User: A loop phenylalanine, resting against a nanobody tryptophan, marks this site on 2-amino-4-hydroxy-6-hydroxymethyldihydropteridine diphosphokinase from an unclassified Prevotella.

The target sequence, possibly one domain of the protein, is: MDIHNIILSLASNCQQQENLAEAQKRLDQVLFDLNYTEIIWTKPYKCSTSENNNHSTDDCTSPLYVNQLLYARTTLTIEELNSTLKQIEQEMGRTPQAKSHGIVPIDLDLMKYDTTRFHLNDWERPYIKTLLL

The starting nanobody is: EVQLVESGGGLVQAGGSLRLSCAASGFTPDIIQTTWYRQAPGKEREWVAAIRDEGKTSYADSVKGRFTISRDNSKNTVYLQMNSLKPEDTAVYYCNVIEPEGDKPLGSYWGQGTQVTVSS

Co-folded model of the target and the binder:
């Protein structure tokens, strides 16, 4: 069991196309047999489910997310892969300051490693089901 | 500071053999994984073989049975023995190293590559 099949999710809500492309470039350096899905634009979860008080212009001014899945292979362990994903996120500007302003240059999550699934609640989201193939 | 130097490439006739070396310097002793990739002109980079710190090895299907990856701990060097070479093995071969970087996360480093040309 030396080679593992994985699914990653990629998401961005600022400079979305540029950041998605940069993340893909970095992932290409550490994974192999990569297959990226099409992208899907989504509203932030808070905006799509929150009904509340008055809003100034639109019902939500938060930026849209671009979303994509990546099917790939690796010889890294789960821990090593997660550490690599975290490093890419940090290098691409995921800081406490950006997070406090709702800015996500890139969000990379390991969704599946062989038969083991992660982020189980995310698997229920419509955009995830649409991107799975 | 950290350097990877590939060597051992060259021109060889089909059916021949070459042994590539990836010499690592400036690294801590904590290299987790060394990987060989290759890239032919106009093609995407292809994963070839990997060796982990614990000694486990893995190979792409296209090279299984012909290529062997190994490590000499005394020289901090990883080798790729390539036997029964075919013209489709022609490519620039790159060495990649994964190591811990500070606390976390992991660092990934690449060499400059060595050319392998297999003539018919």
């Amino acid at each position: 069991m030396d080679i593992h099949n994985i699914i990653l999710s990629l998401a961005s809500n600022c400079q979305q196309q540029e950041n998605l492309a940069e993340a893909q470039k970095r992932l290409d350096q550490v994974l192999f047999d990569l297959n990226y899905t099409e992208i899907i634009w989504t509203k932030p979860y808070k905006c799509s489910t929150s009904e509340n008080n008055n809003h100034s212009t639109d019902d939500c001014t938060s930026p849209l997310y671009v979303n994509q899945l990546l099917y790939a292979r690796t010889t890294l362990t789960i821990e090593e892969l997660n550490s690599t994903l975290k490093q890419i996120e940090q290098e691409m500007g995921r800081t406490p300051q950006a997070k406090s302003h709702g800015i996500v240059p890139i969000d990379l999550d390991l969704m599946k490693y062989d038969t083991t699934r992660f982020h189980l609640n995310d698997w229920e989201r419509p955009y995830i089901k649409t991107l799975l193939l | 500071e950290v350097q990877l130097v590939e060597s051992g490439g060259g021109l060889v006739q089909a059916g021949g053999s070459l042994r590539l070396s990836c010499a690592a310097s400036g690294f801590t002793p904590d290299i987790i994984q060394t990987t060989w990739y290759r890239q032919a002109p106009g093609k995407e980079r292809e994963w070839v073989a990997a060796i982990r710190d614990e000694g486990k090895t893995s190979y792409a299907d296209s090279v299984k049975g012909r290529f062997t990856i190994s490590r000499d701990n005394s020289k901090n060097t990883v080798y790729l023995q390539m036997n029964s070479l075919k013209p489709e093995d022609t490519a620039v071969y790159y060495c990649n190293v994964i190591e811990p970087e500070g606390d976390k996360p992991l660092g990934s480093y690449w060499g400059q590559g060595t050319q392998v040309t297999v003539s018919s």

How are its mutants judged?

Reply: Each is compared with the incumbent, the best design so far. All structures and outcomes here come from computation, not measurement. Numbering runs sequentially along each chain, without an antibody scheme, and every substitution is in the binder.

User: What does K56→S in CDR2 do?

Reply: The predicted effect is strongly negative. K56 lies against target D2 and forms a salt bridge with it, whereas the mutant cannot be placed reliably. Losing that charge pair is a plausible cause in this starting design.

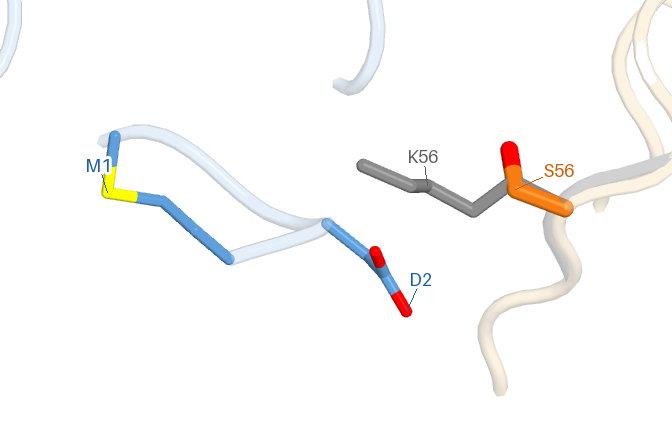
K56→S is overlaid on the earlier pose near target M1 and D2, with the old side chain gray, the new one orange and target residues blue. In every panel, a dashed line is a polar contact in that particular model; the description keeps to bonds found in a majority of the models.

User: And K56→H?

Reply: Its predicted effect is negative, so the starting design stays. Again no dependable pose emerges. Histidine is shorter than lysine and mostly uncharged, probably making it a poor partner for target D2.

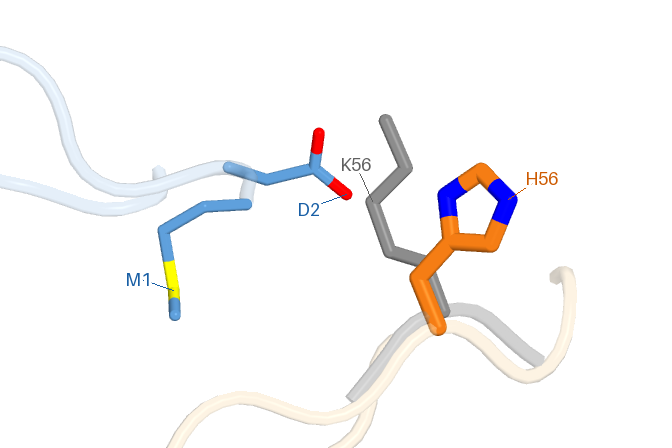
K56→H is shown beside target M1 and D2.

User: What about S58→A in CDR2 with S108→A in CDR3?

Reply: The pair has a positive predicted effect and becomes the incumbent. S58 rests on target I3, while A58 meets both M1 and I3, nonpolar neighbors that may prefer a methyl group. Position 108 still only grazes target Q29 and V30, and binder R52 loses its hydrogen bond to the backbone of target T75. Neither substitution can be credited alone.

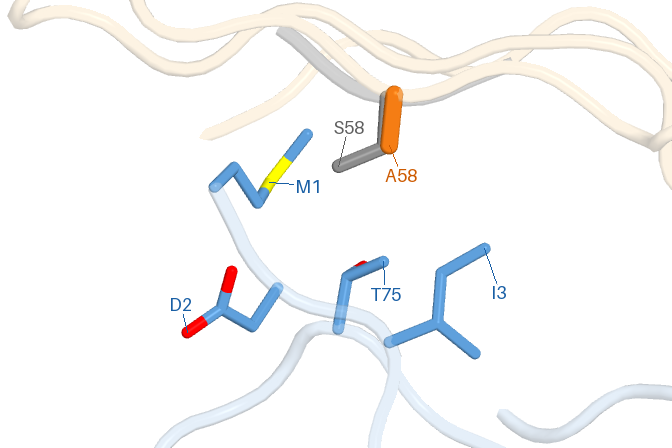
S58→A appears with target M1, D2, I3 and T75.

User: How does R52→H in CDR2 fare?

Reply: It has a large negative predicted effect. R52 lies against target M1 and forms a salt bridge with E80, and the mutant has no trustworthy pose. Histidine likely lacks the reach and charge to do both jobs.

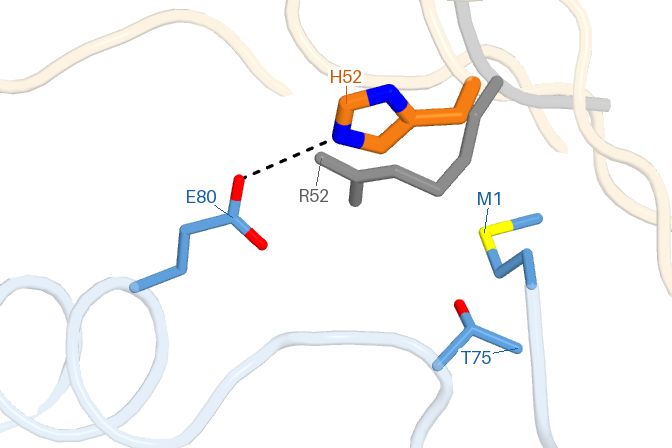
R52→H is drawn with target M1, T75 and E80.

User: Suppose Q33→I, T57→I and P105→Q come together, one in each CDR?

Reply: Together their predicted effect is negative. In the incumbent, Q33 hydrogen-bonds to target T75, T57 brushes target M1, and P105 rests on target Q87. The mutant's placement is uncertain. Isoleucine cannot make the glutamine's side-chain hydrogen bond, but this mutant cannot separate the three changes.

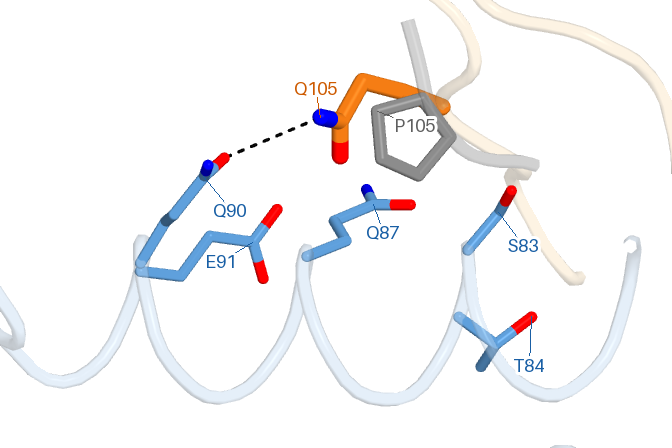
P105→Q is shown near target S83, T84, Q87, Q90 and E91.

User: What does T57→I do by itself?

Reply: The predicted effect is neutral, and T57 stays. Either side chain only skims target M1. This suggests that the triple mutant suffers from its changes at 33 or 105, or from the combination.

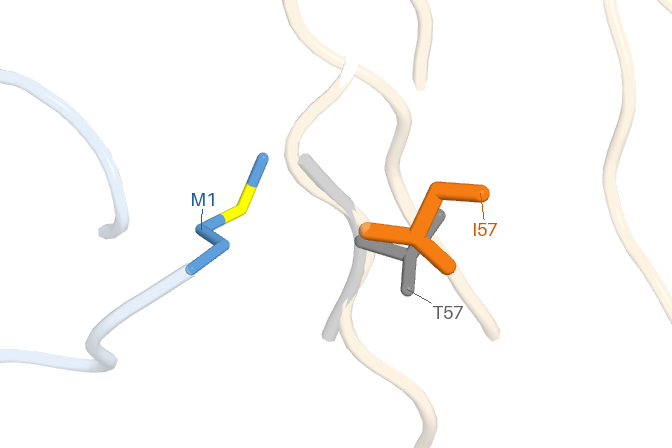
T57→I appears beside target M1.

User: What happens with R52→G?

Reply: The effect is predicted to be sharply negative. Glycine leaves no side chain to cover target M1 or pair with E80, and no reliable pose is found. As with histidine, the likely problem is losing arginine's length and charge.

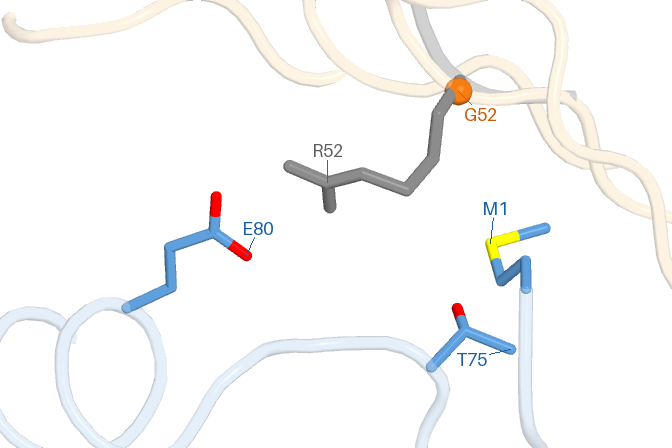
R52→G is overlaid on the earlier pose near target M1, T75 and E80.

User: And Q33→Y in CDR1?

Reply: Strongly negative is the prediction here. The glutamine that hydrogen-bonds to target T75 is gone, and the mutant has no convincing placement. Tyrosine can form hydrogen bonds too, but its rigid ring may not fit the same space.

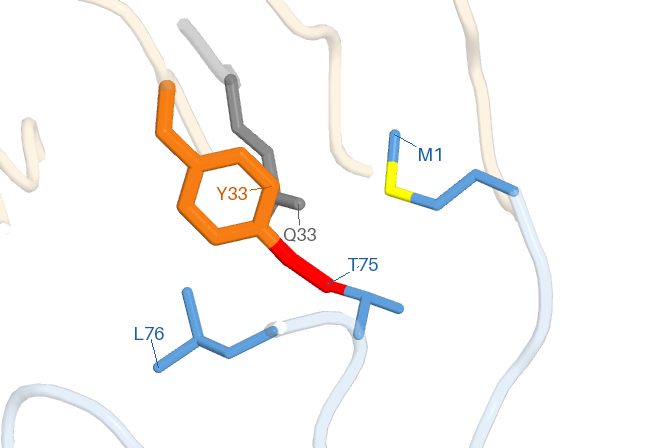
Q33→Y is drawn with target M1, T75 and L76.

User: What about Y59→M in CDR2?

Reply: Essentially no change is predicted, so Y59 remains. The tyrosine makes only glancing contact with target I3, and methionine makes no lasting contact, so there seems little to lose.

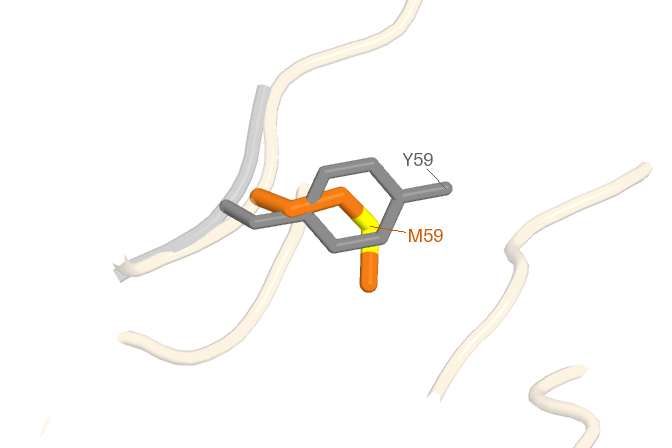
Y59→M is shown with no target residue close enough to draw.

User: How does P105→G in CDR3 do?

Reply: The predicted effect is positive, making this mutant the incumbent. Proline rests on target Q87, while glycine only grazes S83 and Q87. However, the backbone of binder K104 gains a hydrogen bond to target S83, perhaps because a more flexible loop can settle differently. Binder E101 also comes near target E91, a potentially repulsive pairing.

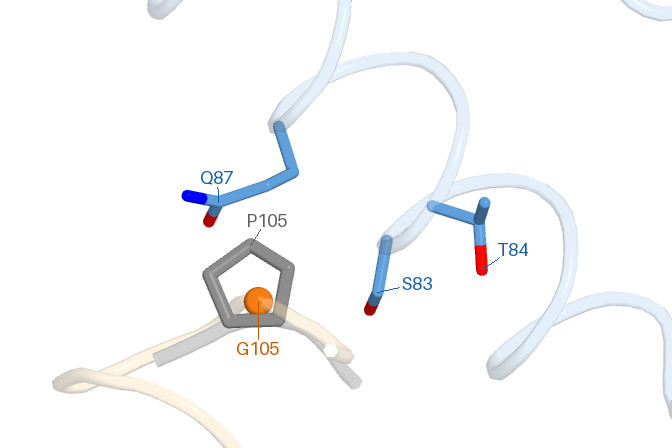
P105→G appears with target S83, T84 and Q87.

User: What follows from T57→D with A58→R?

Reply: A negative predicted effect, and neither is kept. In this incumbent T57 shares a backbone-to-backbone hydrogen bond with target M1, which D57 hardly contacts. R58 keeps target I3 but loses M1, although binder A50 now meets that methionine. Charged side chains may suit this nonpolar patch poorly, though the blame cannot be divided.

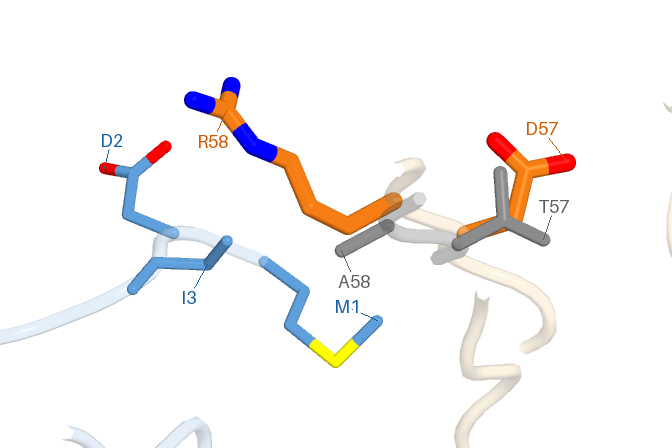
A58→R and T57→D are shown with target M1, D2 and I3.

User: What about K56→S combined with E99→T and E101→T in CDR3?

Reply: The combination is positive in the predictions, and all three enter the incumbent. T101 replaces the like-charge encounter with target E91 by packing and a hydrogen bond to Q87. Binder L106 gains contact with target S83 and T84, while position 99 has no persistent contact before or after.

Relief of repulsion is plausible, though no substitution is isolated. K56 by now rests on target M1 without the D2 salt bridge, and serine keeps that contact, which may explain why K56→S is tolerated here.

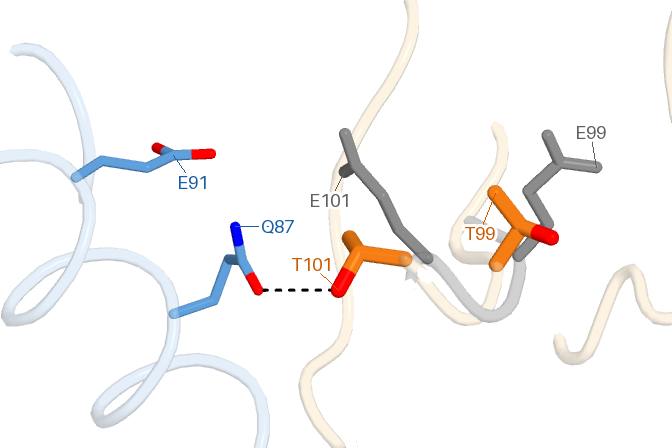
E101→T and E99→T are drawn with target Q87 and E91.

User: And K104→G in the same loop?

Reply: Its predicted effect is about neutral, and K104 stays. The lysine only brushes target S83 in this incumbent, and glycine has no stable contact. Binder L106 loses its packing against target T84, apparently at little cost.

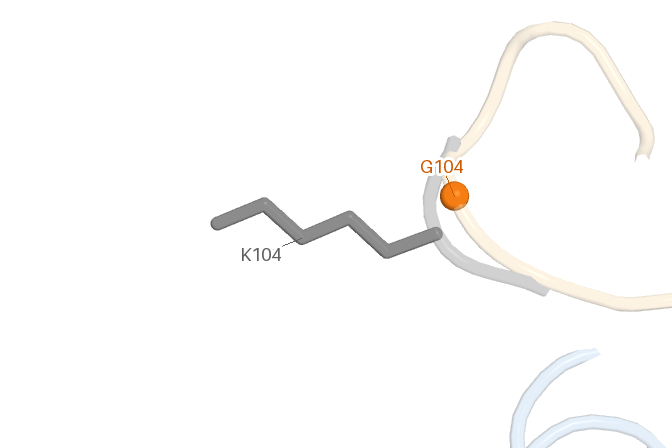
K104→G is shown with no target residue within drawing range.

User: What does N96→Y at the base of CDR3 do?

Reply: The predicted effect is negative, and large. N96 hydrogen-bonds to the backbone of target Q29, whereas tyrosine merely skims Q29 and V30. Binder R45 loses its bond to the target D28 backbone, and T101 loses its hold on target Q87, although A58 regains target I3. The bulky ring may shift the whole interface.

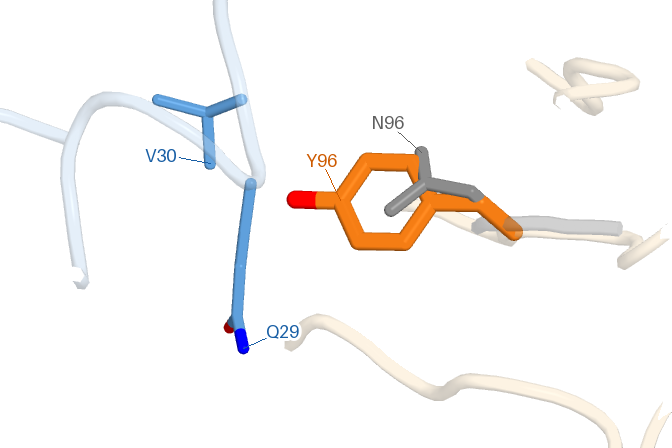
N96→Y appears beside target Q29 and V30.

User: How about G105→S with L106→F?

Reply: This pair comes out negative in the predictions. S105 scarcely meets target Q87. F106 keeps target E80 and S83 and adds a backbone hydrogen bond to Q87, but loses T84. Binder N96 and T101 lose their hydrogen bonds, which seems to outweigh new contacts from S56 and A58 to target M1 and I3. Either substitution could be responsible.

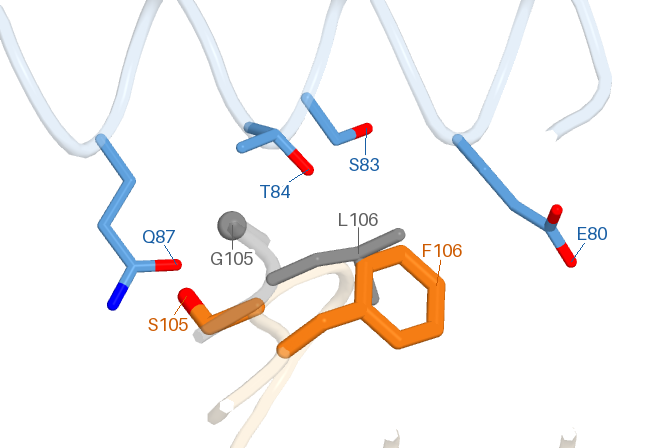
L106→F and G105→S are shown with target E80, S83, T84 and Q87.

User: What happens with G105→Y?

Reply: A positive predicted effect makes it the incumbent. Where glycine hardly reaches the target helix, tyrosine lies across K86, Q87 and Q90 and hydrogen-bonds to Q90. A broad ring with a polar tip probably suits these long polar side chains. Binder R45 gains a salt bridge with target D28, and L106 a backbone-to-backbone bond with target S83, while T101 loses its packing on target Q87.

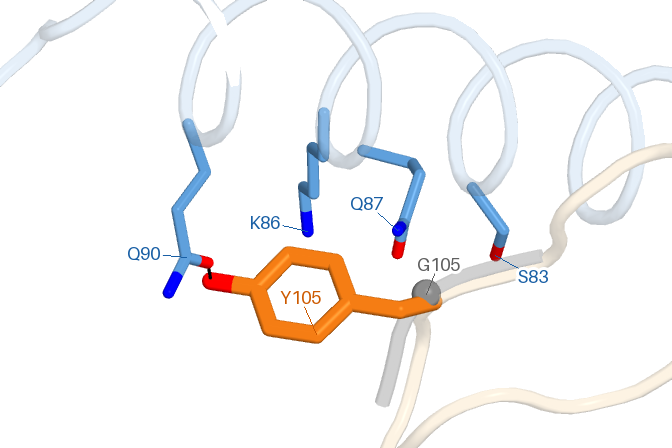
G105→Y is drawn with target S83, K86, Q87 and Q90.

User: And Y105→G together with G107→L?

Reply: The predicted effect is negative, so the incumbent stands. The tyrosine's contacts vanish, and position 107 just trades a faint touch on target Q87 for one on E91. Binder N96 and T101 lose their hydrogen bonds, and I98 leaves target L76. The previous mutant suggests that removing tyrosine is costly, while leucine's share is unclear.

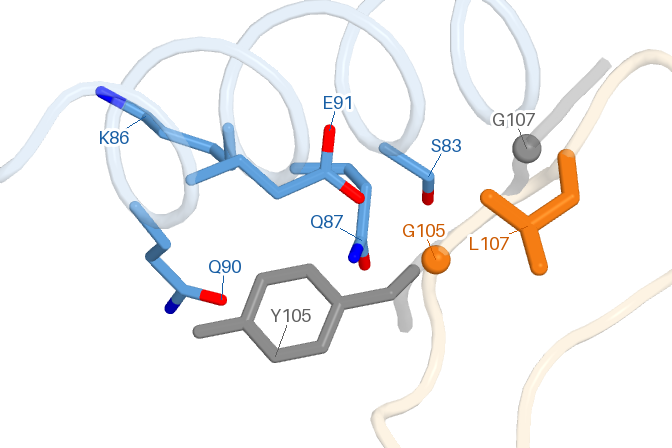
Y105→G and G107→L appear with target S83, K86, Q87, Q90 and E91.

User: Which design is best overall?

Reply: It carries K56→S, S58→A, E99→T, E101→T, P105→Y and S108→A. Their combined predicted effect against the start is strongly positive, and the interface is modelled with confidence.

Its sequence is: EVQLVESGGGLVQAGGSLRLSCAASGFTPDIIQTTWYRQAPGKEREWVAAIRDEGSTAYADSVKGRFTISRDNSKNTVYLQMNSLKPEDTAVYYCNVITPTGDKYLGAYWGQGTQVTVSS

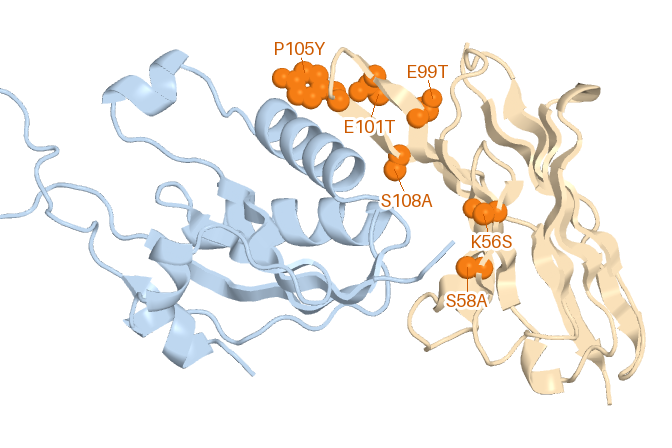
The whole final complex shows the target in pale blue and the binder in pale orange, with side chains that differ from the start as orange spheres.

User: What does this target want from a binder?

Reply: The predictions favor keeping three polar anchors: arginine at 52 for target E80, glutamine at 33 for target T75, and a compact asparagine at 96 for the target Q29 backbone. In the framework, R45 pairs with target D28, W47 covers target I3 and F32, and W110 engages target Q29, though no mutant tests these.

Along the target helix from E80 to Q90, they favor tyrosine at binder position 105, accompanied by leucine at 106 and a neutral hydrogen-bonding threonine at 101. Near target M1 they favor a small nonpolar residue at 58. The preferences at 58, 101 and 106 rest on combined substitutions.

They disfavor replacing R52, putting tyrosine at 33 or 96, charging 57 and 58 together, and removing K56 while it pairs with target D2. The single substitutions at 57, 59 and 104 make little predicted difference.